Target, the small FeS subunit of a bacterial nicotinate dehydrogenase: MNVSMTINGLKYSKDIDPSLRLIDFLRDELKLKGTKEGCGEGECGACTVILDGKIVNSCLIMAGSANNCDVITIEGLNQNGVDIIQQAFIDIGAVQCGYCIPGMILSAKALLDKNLFSSEEEIREGISGNLCRCTGYEKIVEGVKLAQKRLISSRR

Starting design, a 79-residue minibinder: PPGESEPARRERVREARIYLRGLERMIERTERILRRHGLPDPDEIQPDPEDRGRKRNLMNRLDVLRTDAAETREFLRRN

Predicted starting complex, target first:
Amino acid sequence: MNVSMTINGLKYSKDIDPSLRLIDFLRDELKLKGTKEGCGEGECGACTVILDGKIVNSCLIMAGSANNCDVITIEGLNQNGVDIIQQAFIDIGAVQCGYCIPGMILSAKALLDKNLFSSEEEIREGISGNLCRCTGYEKIVEGVKLAQKRLISSRR
Amino acid sequence: PPGESEPARRERVREARIYLRGLERMIERTERILRRHGLPDPDEIQPDPEDRGRKRNLMNRLDVLRTDAAETREFLRRN
Repeated sequence: MNVSMTINGLKYSKDIDPSLRLIDFLRDELKLKGTKEGCGEGECGACTVILDGKIVNSCLIMAGSANNCDVITIEGLNQNGVDIIQQAFIDIGAVQCGYCIPGMILSAKALLDKNLFSSEEEIREGISGNLCRCTGYEKIVEGVKLAQKRLISSRR
Repeated sequence: PPGESEPARRERVREARIYLRGLERMIERTERILRRHGLPDPDEIQPDPEDRGRKRNLMNRLDVLRTDAAETREFLRRN
């Protein structure tokens, strides 16, 4: 099965097994190891990526379903230095274990790209697909608010 | 596609059947998760923002999978 994707701004075309999951393609075929798999059942959100601007659980999406799509992984956020959202999470101390944070950052990016002026309720809703037991949930919400403030300040 | 050989078409059909089974398993899994969390009713308003966000994410996944499965079934019907 041939698939073609744009991943972090670079075009890829590969013949793959038709049963391959998107996370397996990213991690094993492309060696993009920043996408994590926590539960393997689509409930924890550790495997979150952005597919055509929407968050998806890459462990429950077929690689073929991403054909002709644009995929953003955590690696794509650091191409031009440290991402504003990632830096805000670091500054607030929201980085306790590395497992849930890549998915959480991408969920926050998708939210703020769509609605930069999100309310706290909308922030909580937008990141709710990502479970984090290591970092306090309130600290993660604070990190998204800090990222939002910085992104607003950086606009023309 | 124009110019496609019969062996190539047969291989595309074989791959599409494997692919469709994968899509159907993922759809069933996603539907089971919705039921486990008590979220399958599209009209039910979730008071907690976390439940609203979880339901939306699961429904978005279903939309992707169901659309792709429908297109894959149509390909198999024609071939």

The site centered on a hydrophobic target loop carrying Leu60, Ile61 and Met62. The binder's first helix ran from the target's Met1 and Pro18, across this loop, to acidic Glu41 and Glu43. Its second helix passed target Ser65, Ile55, Glu125 and Ser128. All structures and binding effects here were inferred by computation, not observed.

## Variant 1: E15F

Binder Glu15, in the first helix, hydrogen-bonded to the target's Met1 backbone and rested against Met1 and Pro18. With E15F, predicted binding fell far below the running best, still the starting design. No reliable complex emerged, so the missing hydrogen-bonding group and added bulk were only suspects.

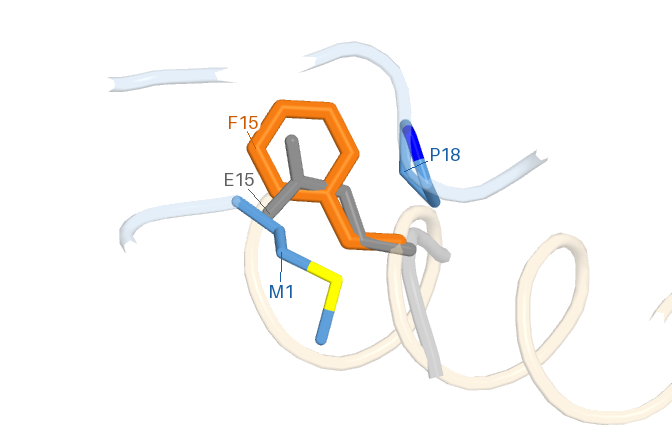
E15F near target Met1 and Pro18, with the old side chain gray, the new one orange and target residues blue. Only one of the repeated predictions is pictured each time, with dashes for its possible hydrogen bonds; the text counts only contacts that most of the models share.

## Variant 2: R54E

Binder Arg54, in the second helix, hydrogen-bonded through its backbone to target Ser128. R54E was predicted to give a much poorer binder. That bond survived, but binder contacts with target Glu41, Glu43 and Tyr137 were lost. The new negative charge may have been repelled by nearby target Glu43.

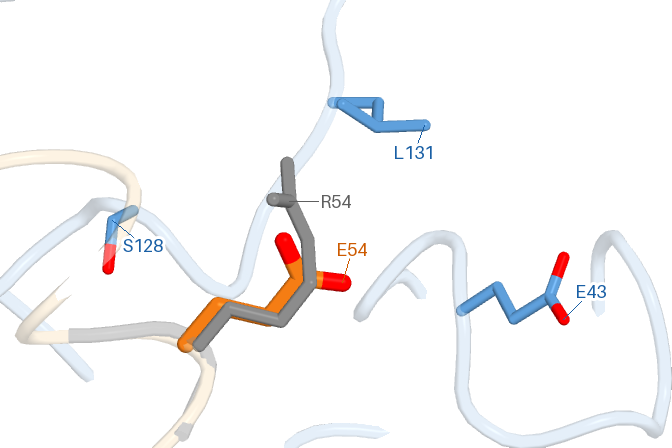
R54E with target Glu43, Ser128 and Leu131.

## Variant 3: E15T

Threonine replaced binder Glu15, the partner of target Met1 and Pro18. The model marked this as probably a worse binder. Threonine touched both residues but lost the hydrogen bond, perhaps being too short to reach the backbone.

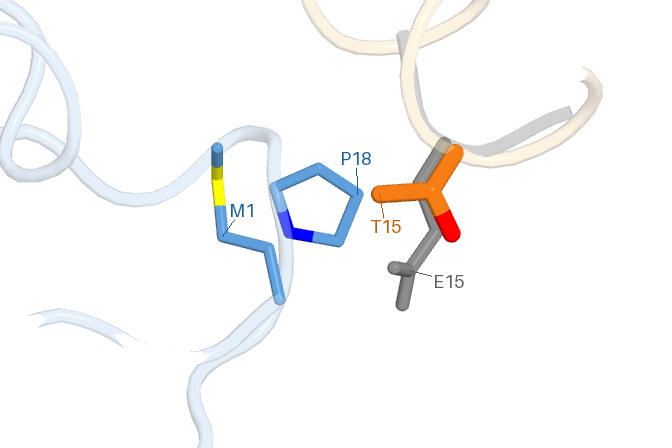
E15T with target Met1 and Pro18.

## Variant 4: M26R

Binder Met26, midway along the first helix, lay against target Arg21, Leu60, Ile61 and Met62. M26R sent predicted binding sharply down. The complex could not be modelled with confidence, but a positive charge beside Arg21 and a hydrophobic patch was plausibly costly.

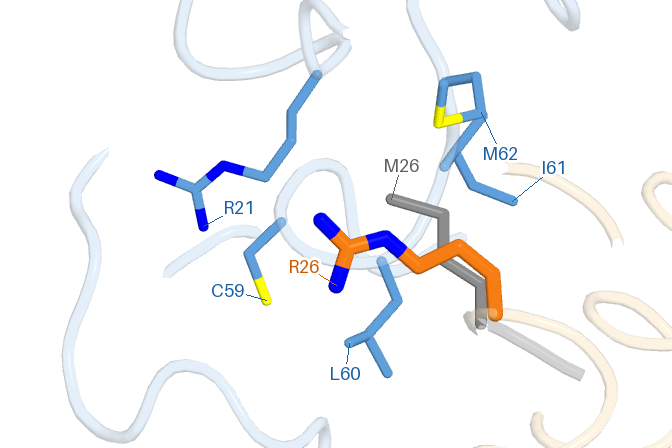
M26R with target Arg21, Leu60, Ile61 and Met62.

## Variant 5: E15M

Methionine took the place of binder Glu15 beside target Met1 and Pro18. E15M was expected to bind far more poorly than the running best. Of the two contacts, only Pro18 remained. Methionine has the length but lacks a polar tip, again suggesting that the Met1 hydrogen bond mattered.

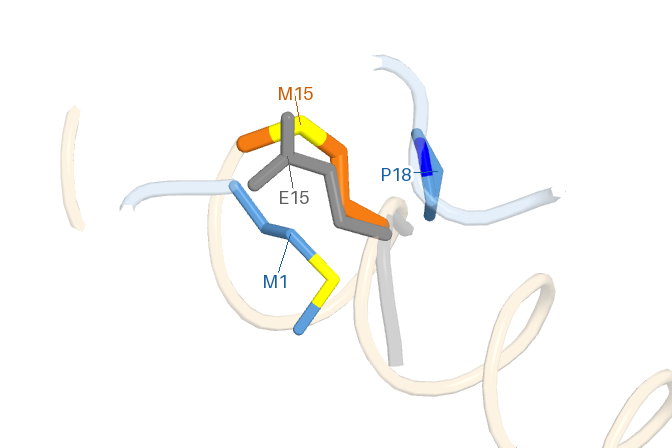
E15M with target Met1 and Pro18.

## Variant 6: D68E

Binder Asp68, in the second helix, touched and hydrogen-bonded to target Ser65. D68E was computed to be a roughly neutral change and was not kept. The longer side chain preserved both interactions, presumably because it offered the same carboxylate.

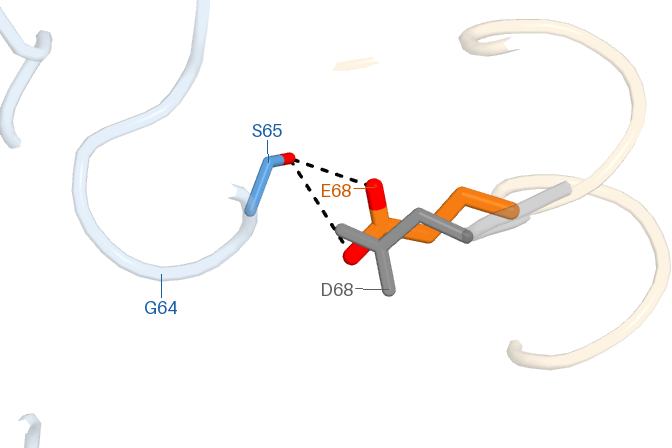
D68E with target Gly64 and Ser65.

## Variant 7: L65W

Binder Leu65, in the second helix, sat against target Ile61. With L65W, predicted binding went down. Tryptophan also reached target Leu60, but binder Met26 lost Ile61, and binder Tyr19 lost Pro18 and its bond to Gly64. The large ring may have nudged the first helix out of place.

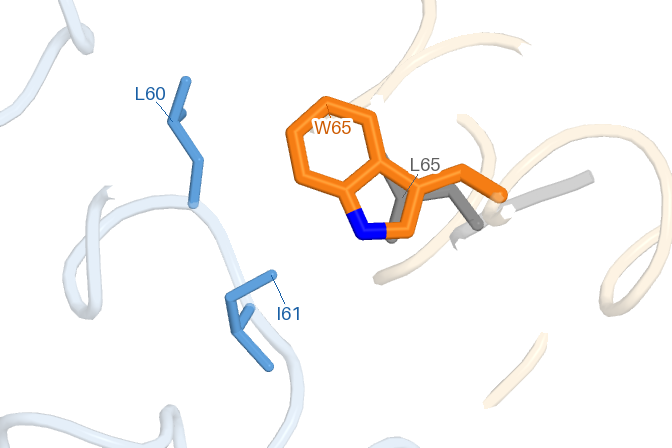
L65W with target Leu60 and Ile61.

## Variant 8: Y19K

Binder Tyr19, in the first helix, nestled among target Met1, Pro18, Met62 and Gly64, hydrogen-bonding to Gly64 and Ser65. Y19K gave a much poorer predicted binder. Lysine hardly engaged these residues, probably because a flexible, charged chain could not fill the space like a flat ring.

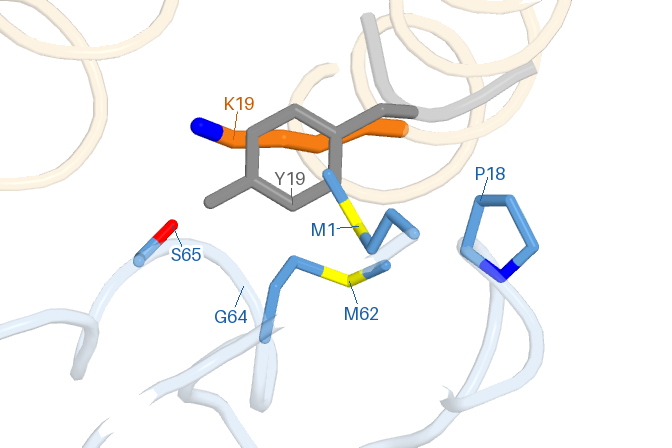
Y19K with target Met1, Pro18, Met62, Gly64 and Ser65.

## Variant 9: Y19H

Histidine replaced binder Tyr19 in that same niche by target Met1, Pro18, Met62 and Gly64. The prediction was for a better binder, and Y19H became the running best. Histidine kept those contacts and traded the Gly64 and Ser65 hydrogen bonds for one to Pro18's backbone. The smaller ring may have let the binder settle closer, since its Asn60, Arg61 and Val64 newly reached target Lys54, Ile61 and Leu51, respectively.

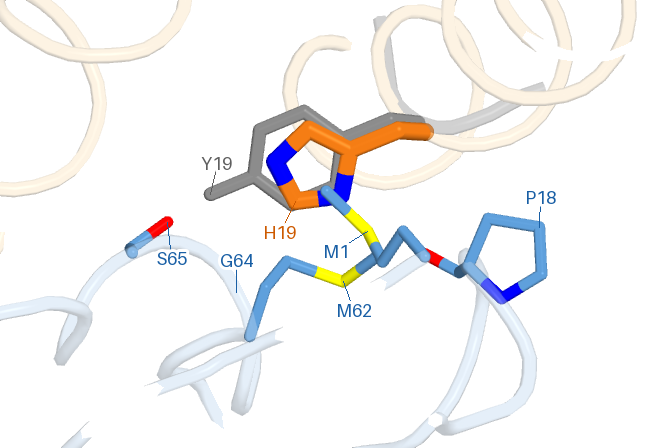
Y19H with target Met1, Pro18, Met62, Gly64 and Ser65.

## Variant 10: L65R

On the Y19H background, arginine replaced binder Leu65, the neighbor of target Ile61. Predicted binding dropped steeply, with no trustworthy placement of the binder. Together with the tryptophan result, this suggested that the position suited a hydrophobic side chain of modest size.

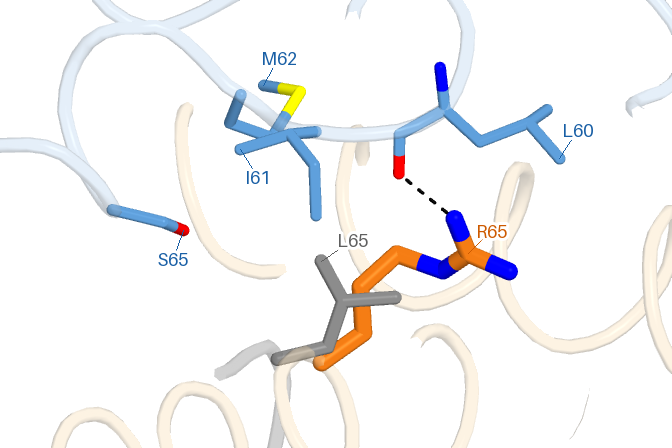
L65R with target Leu60, Ile61, Met62 and Ser65.

## Variant 11: R52K

Binder Arg52, in the second helix, formed salt bridges with target Glu121 and Glu125. R52K was predicted to be a poorer binder. Lysine held only Glu125, and binder Arg61 lost its bonds to target Gly42 and Asn57. Arginine's broader charged group was probably better at spanning the glutamates.

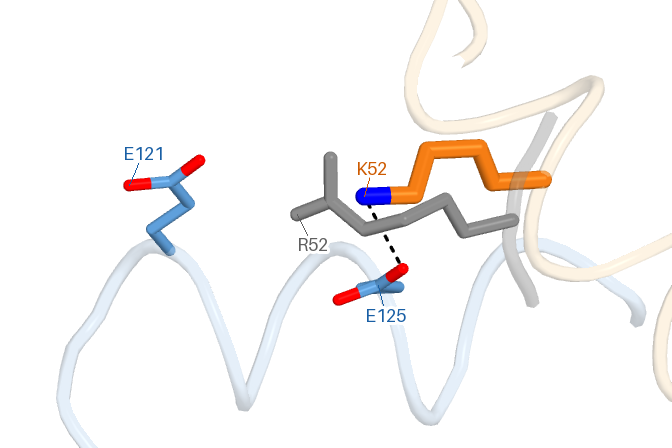
R52K with target Glu121 and Glu125.

## Variant 12: N57Q

Binder Asn57, in the second helix, leaned on target Ile55. N57Q appeared neutral in the model and was not adopted. Glutamine kept Ile55 and added a hydrogen bond to the target's own Asn57, a gain perhaps offset by ordering a longer side chain.

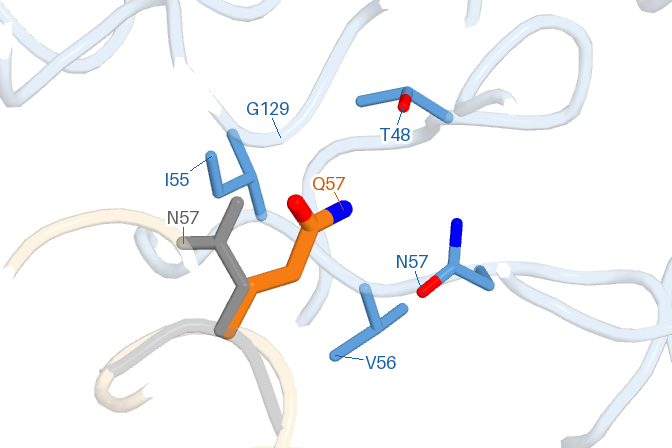
N57Q with target Thr48, Ile55, Val56, Asn57 and Gly129.

## Variant 13: E50R

Binder Glu50, early in the second helix, touched target Ser128 and hydrogen-bonded to it through the binder's backbone. E50R left predicted binding flat and was set aside. Arginine retained these interactions and reached target Tyr137. Tolerance of a charge reversal suggested that the side chain contributed little.

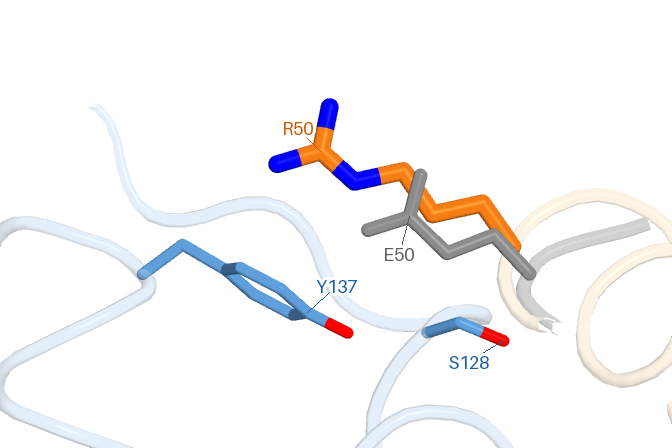
E50R with target Ser128 and Tyr137.

## Variant 14: V64T

Binder Val64, in the second helix, contacted target Leu51 and Ile61. V64T was expected to be a far poorer binder than the running best. Threonine lost Leu51, and binder Asn60 lost target Lys54. Valine and threonine have similar shapes, so the likely problem was a hydroxyl in hydrophobic surroundings.

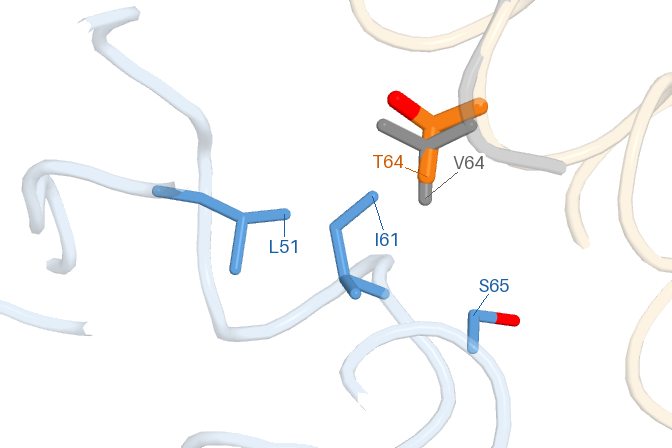
V64T with target Leu51, Ile61 and Ser65.

## Variant 15: E15W

Binder Glu15, still bonded to the target's Met1 backbone and touching Pro18, became tryptophan. The computation pointed to a much worse binder. The ring contacted both residues without making the hydrogen bond, so hydrophobic contact apparently could not replace it.

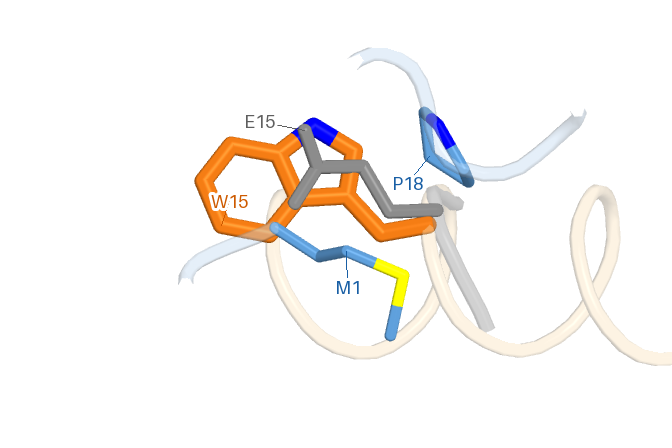
E15W with target Met1 and Pro18.

## Variant 16: H19L

Binder His19 touched target Met1, Pro18, Met62 and Gly64 and bonded to Pro18's backbone. With H19L, predicted binding was far lower. Leucine retained only Met62. Like the lysine result, this suggested a need for a flat ring with a polar group.

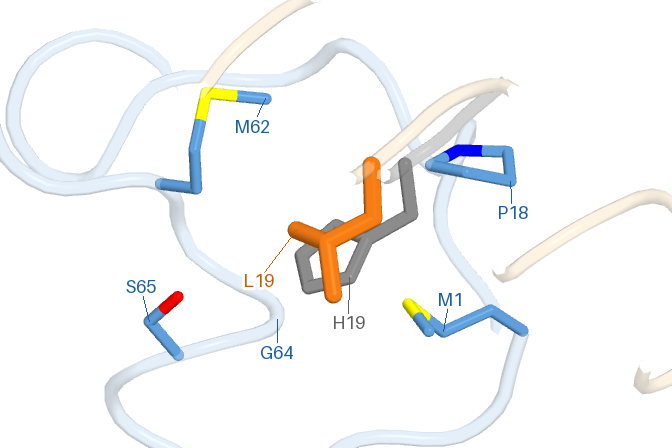
H19L with target Met1, Pro18, Met62, Gly64 and Ser65.

## Variant 17: D68S

In the running best, binder Asp68 hydrogen-bonded to both the side chain and backbone of target Ser65. D68S gave a poorer predicted binder. Serine kept only the side-chain bond. Since glutamate had been tolerated, the carboxylate or its reach probably mattered.

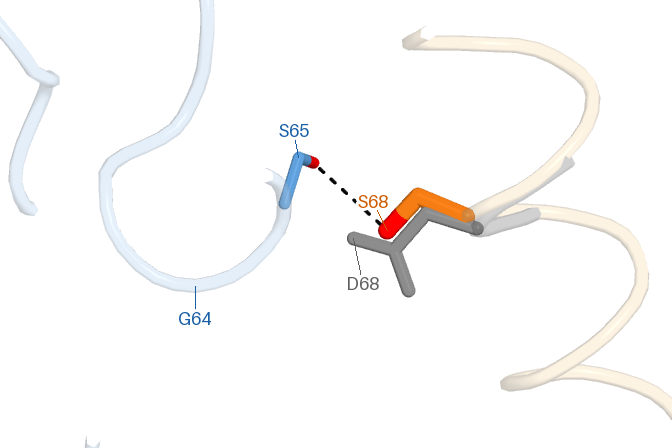
D68S with target Gly64 and Ser65.

## Variant 18: R61T

Binder Arg61, in the second helix, hydrogen-bonded to target Gly42 and Asn57 and touched Leu60 and Ile61. R61T was modelled as a better binder and joined Y19H in the running best. Threonine gave up Gly42 but bonded to both backbone and side chain of target Asn57, while keeping Leu60 and Ile61.

The compact side chain may have let the first helix shift: binder Arg29 gained a hydrogen bond to target Gly40 and binder Arg36 a salt bridge to Glu41, although binder Met26 lost Ile61 and Met62.

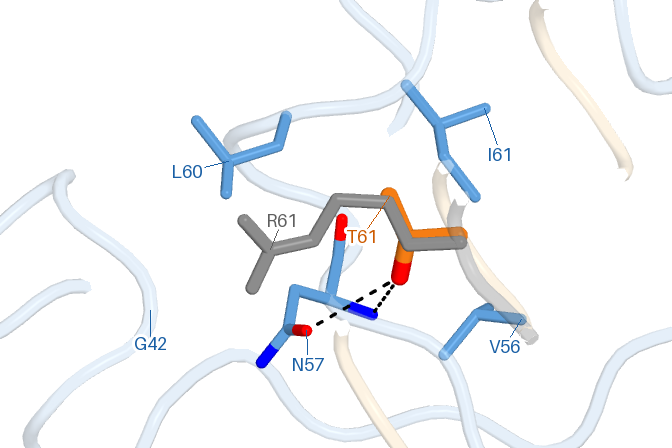
R61T with target Gly42, Val56, Asn57, Leu60 and Ile61.

## Variant 19: E15Q

Binder Glu15 still engaged target Met1 and Pro18, and now lay near the like-charged target Asp15. E15Q left predicted binding about level and was not kept. Glutamine preserved the Met1 hydrogen bond and both contacts while removing the charge, suggesting that reach and hydrogen bonding counted for more than charge.

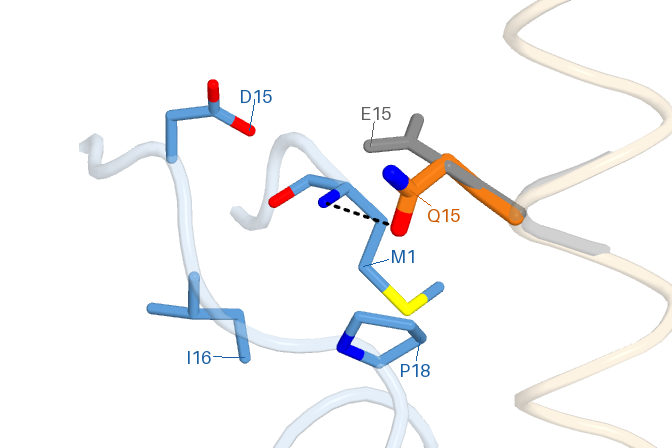
E15Q with target Met1, Asp15, Ile16 and Pro18.

## The resulting design

The best design overall was Y19H/R61T, with a confidently modelled interface and far better predicted binding than the start.

Its sequence: PPGESEPARRERVREARIHLRGLERMIERTERILRRHGLPDPDEIQPDPEDRGRKRNLMNTLDVLRTDAAETREFLRRN

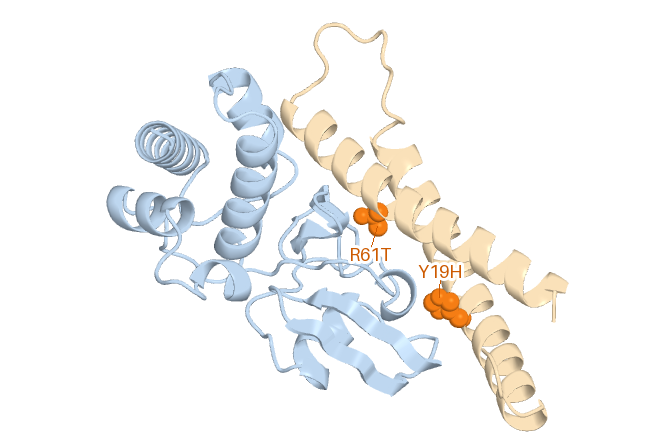
The whole final complex, with the target pale blue, the binder pale orange and side chains that differ from the start as orange spheres.

## What the target wants from a binder

On the binder's first helix, the predictions favored glutamate or glutamine at 15, long and polar enough to bond to the target's Met1 backbone. Position 19 needed a polar ring beside target Pro18 and Met62, with histidine ahead of tyrosine. Methionine at 26 suited the patch around target Leu60.

On the second helix, they favored a small hydrogen-bonding threonine at 61 facing target Asn57, hydrophobic valine at 64 and leucine at 65 near target Ile61, and a carboxylate at 68 for target Ser65. Arginine was preferred at 52 and 54, near the target's glutamates, while positions 50 and 57 each tolerated the substitution tried.

The predictions argued against hydrophobic or short side chains at 15, lysine or leucine at 19, arginine at 26 or 65, a bulky ring at 65, a hydroxyl at 64 and negative charge at 54.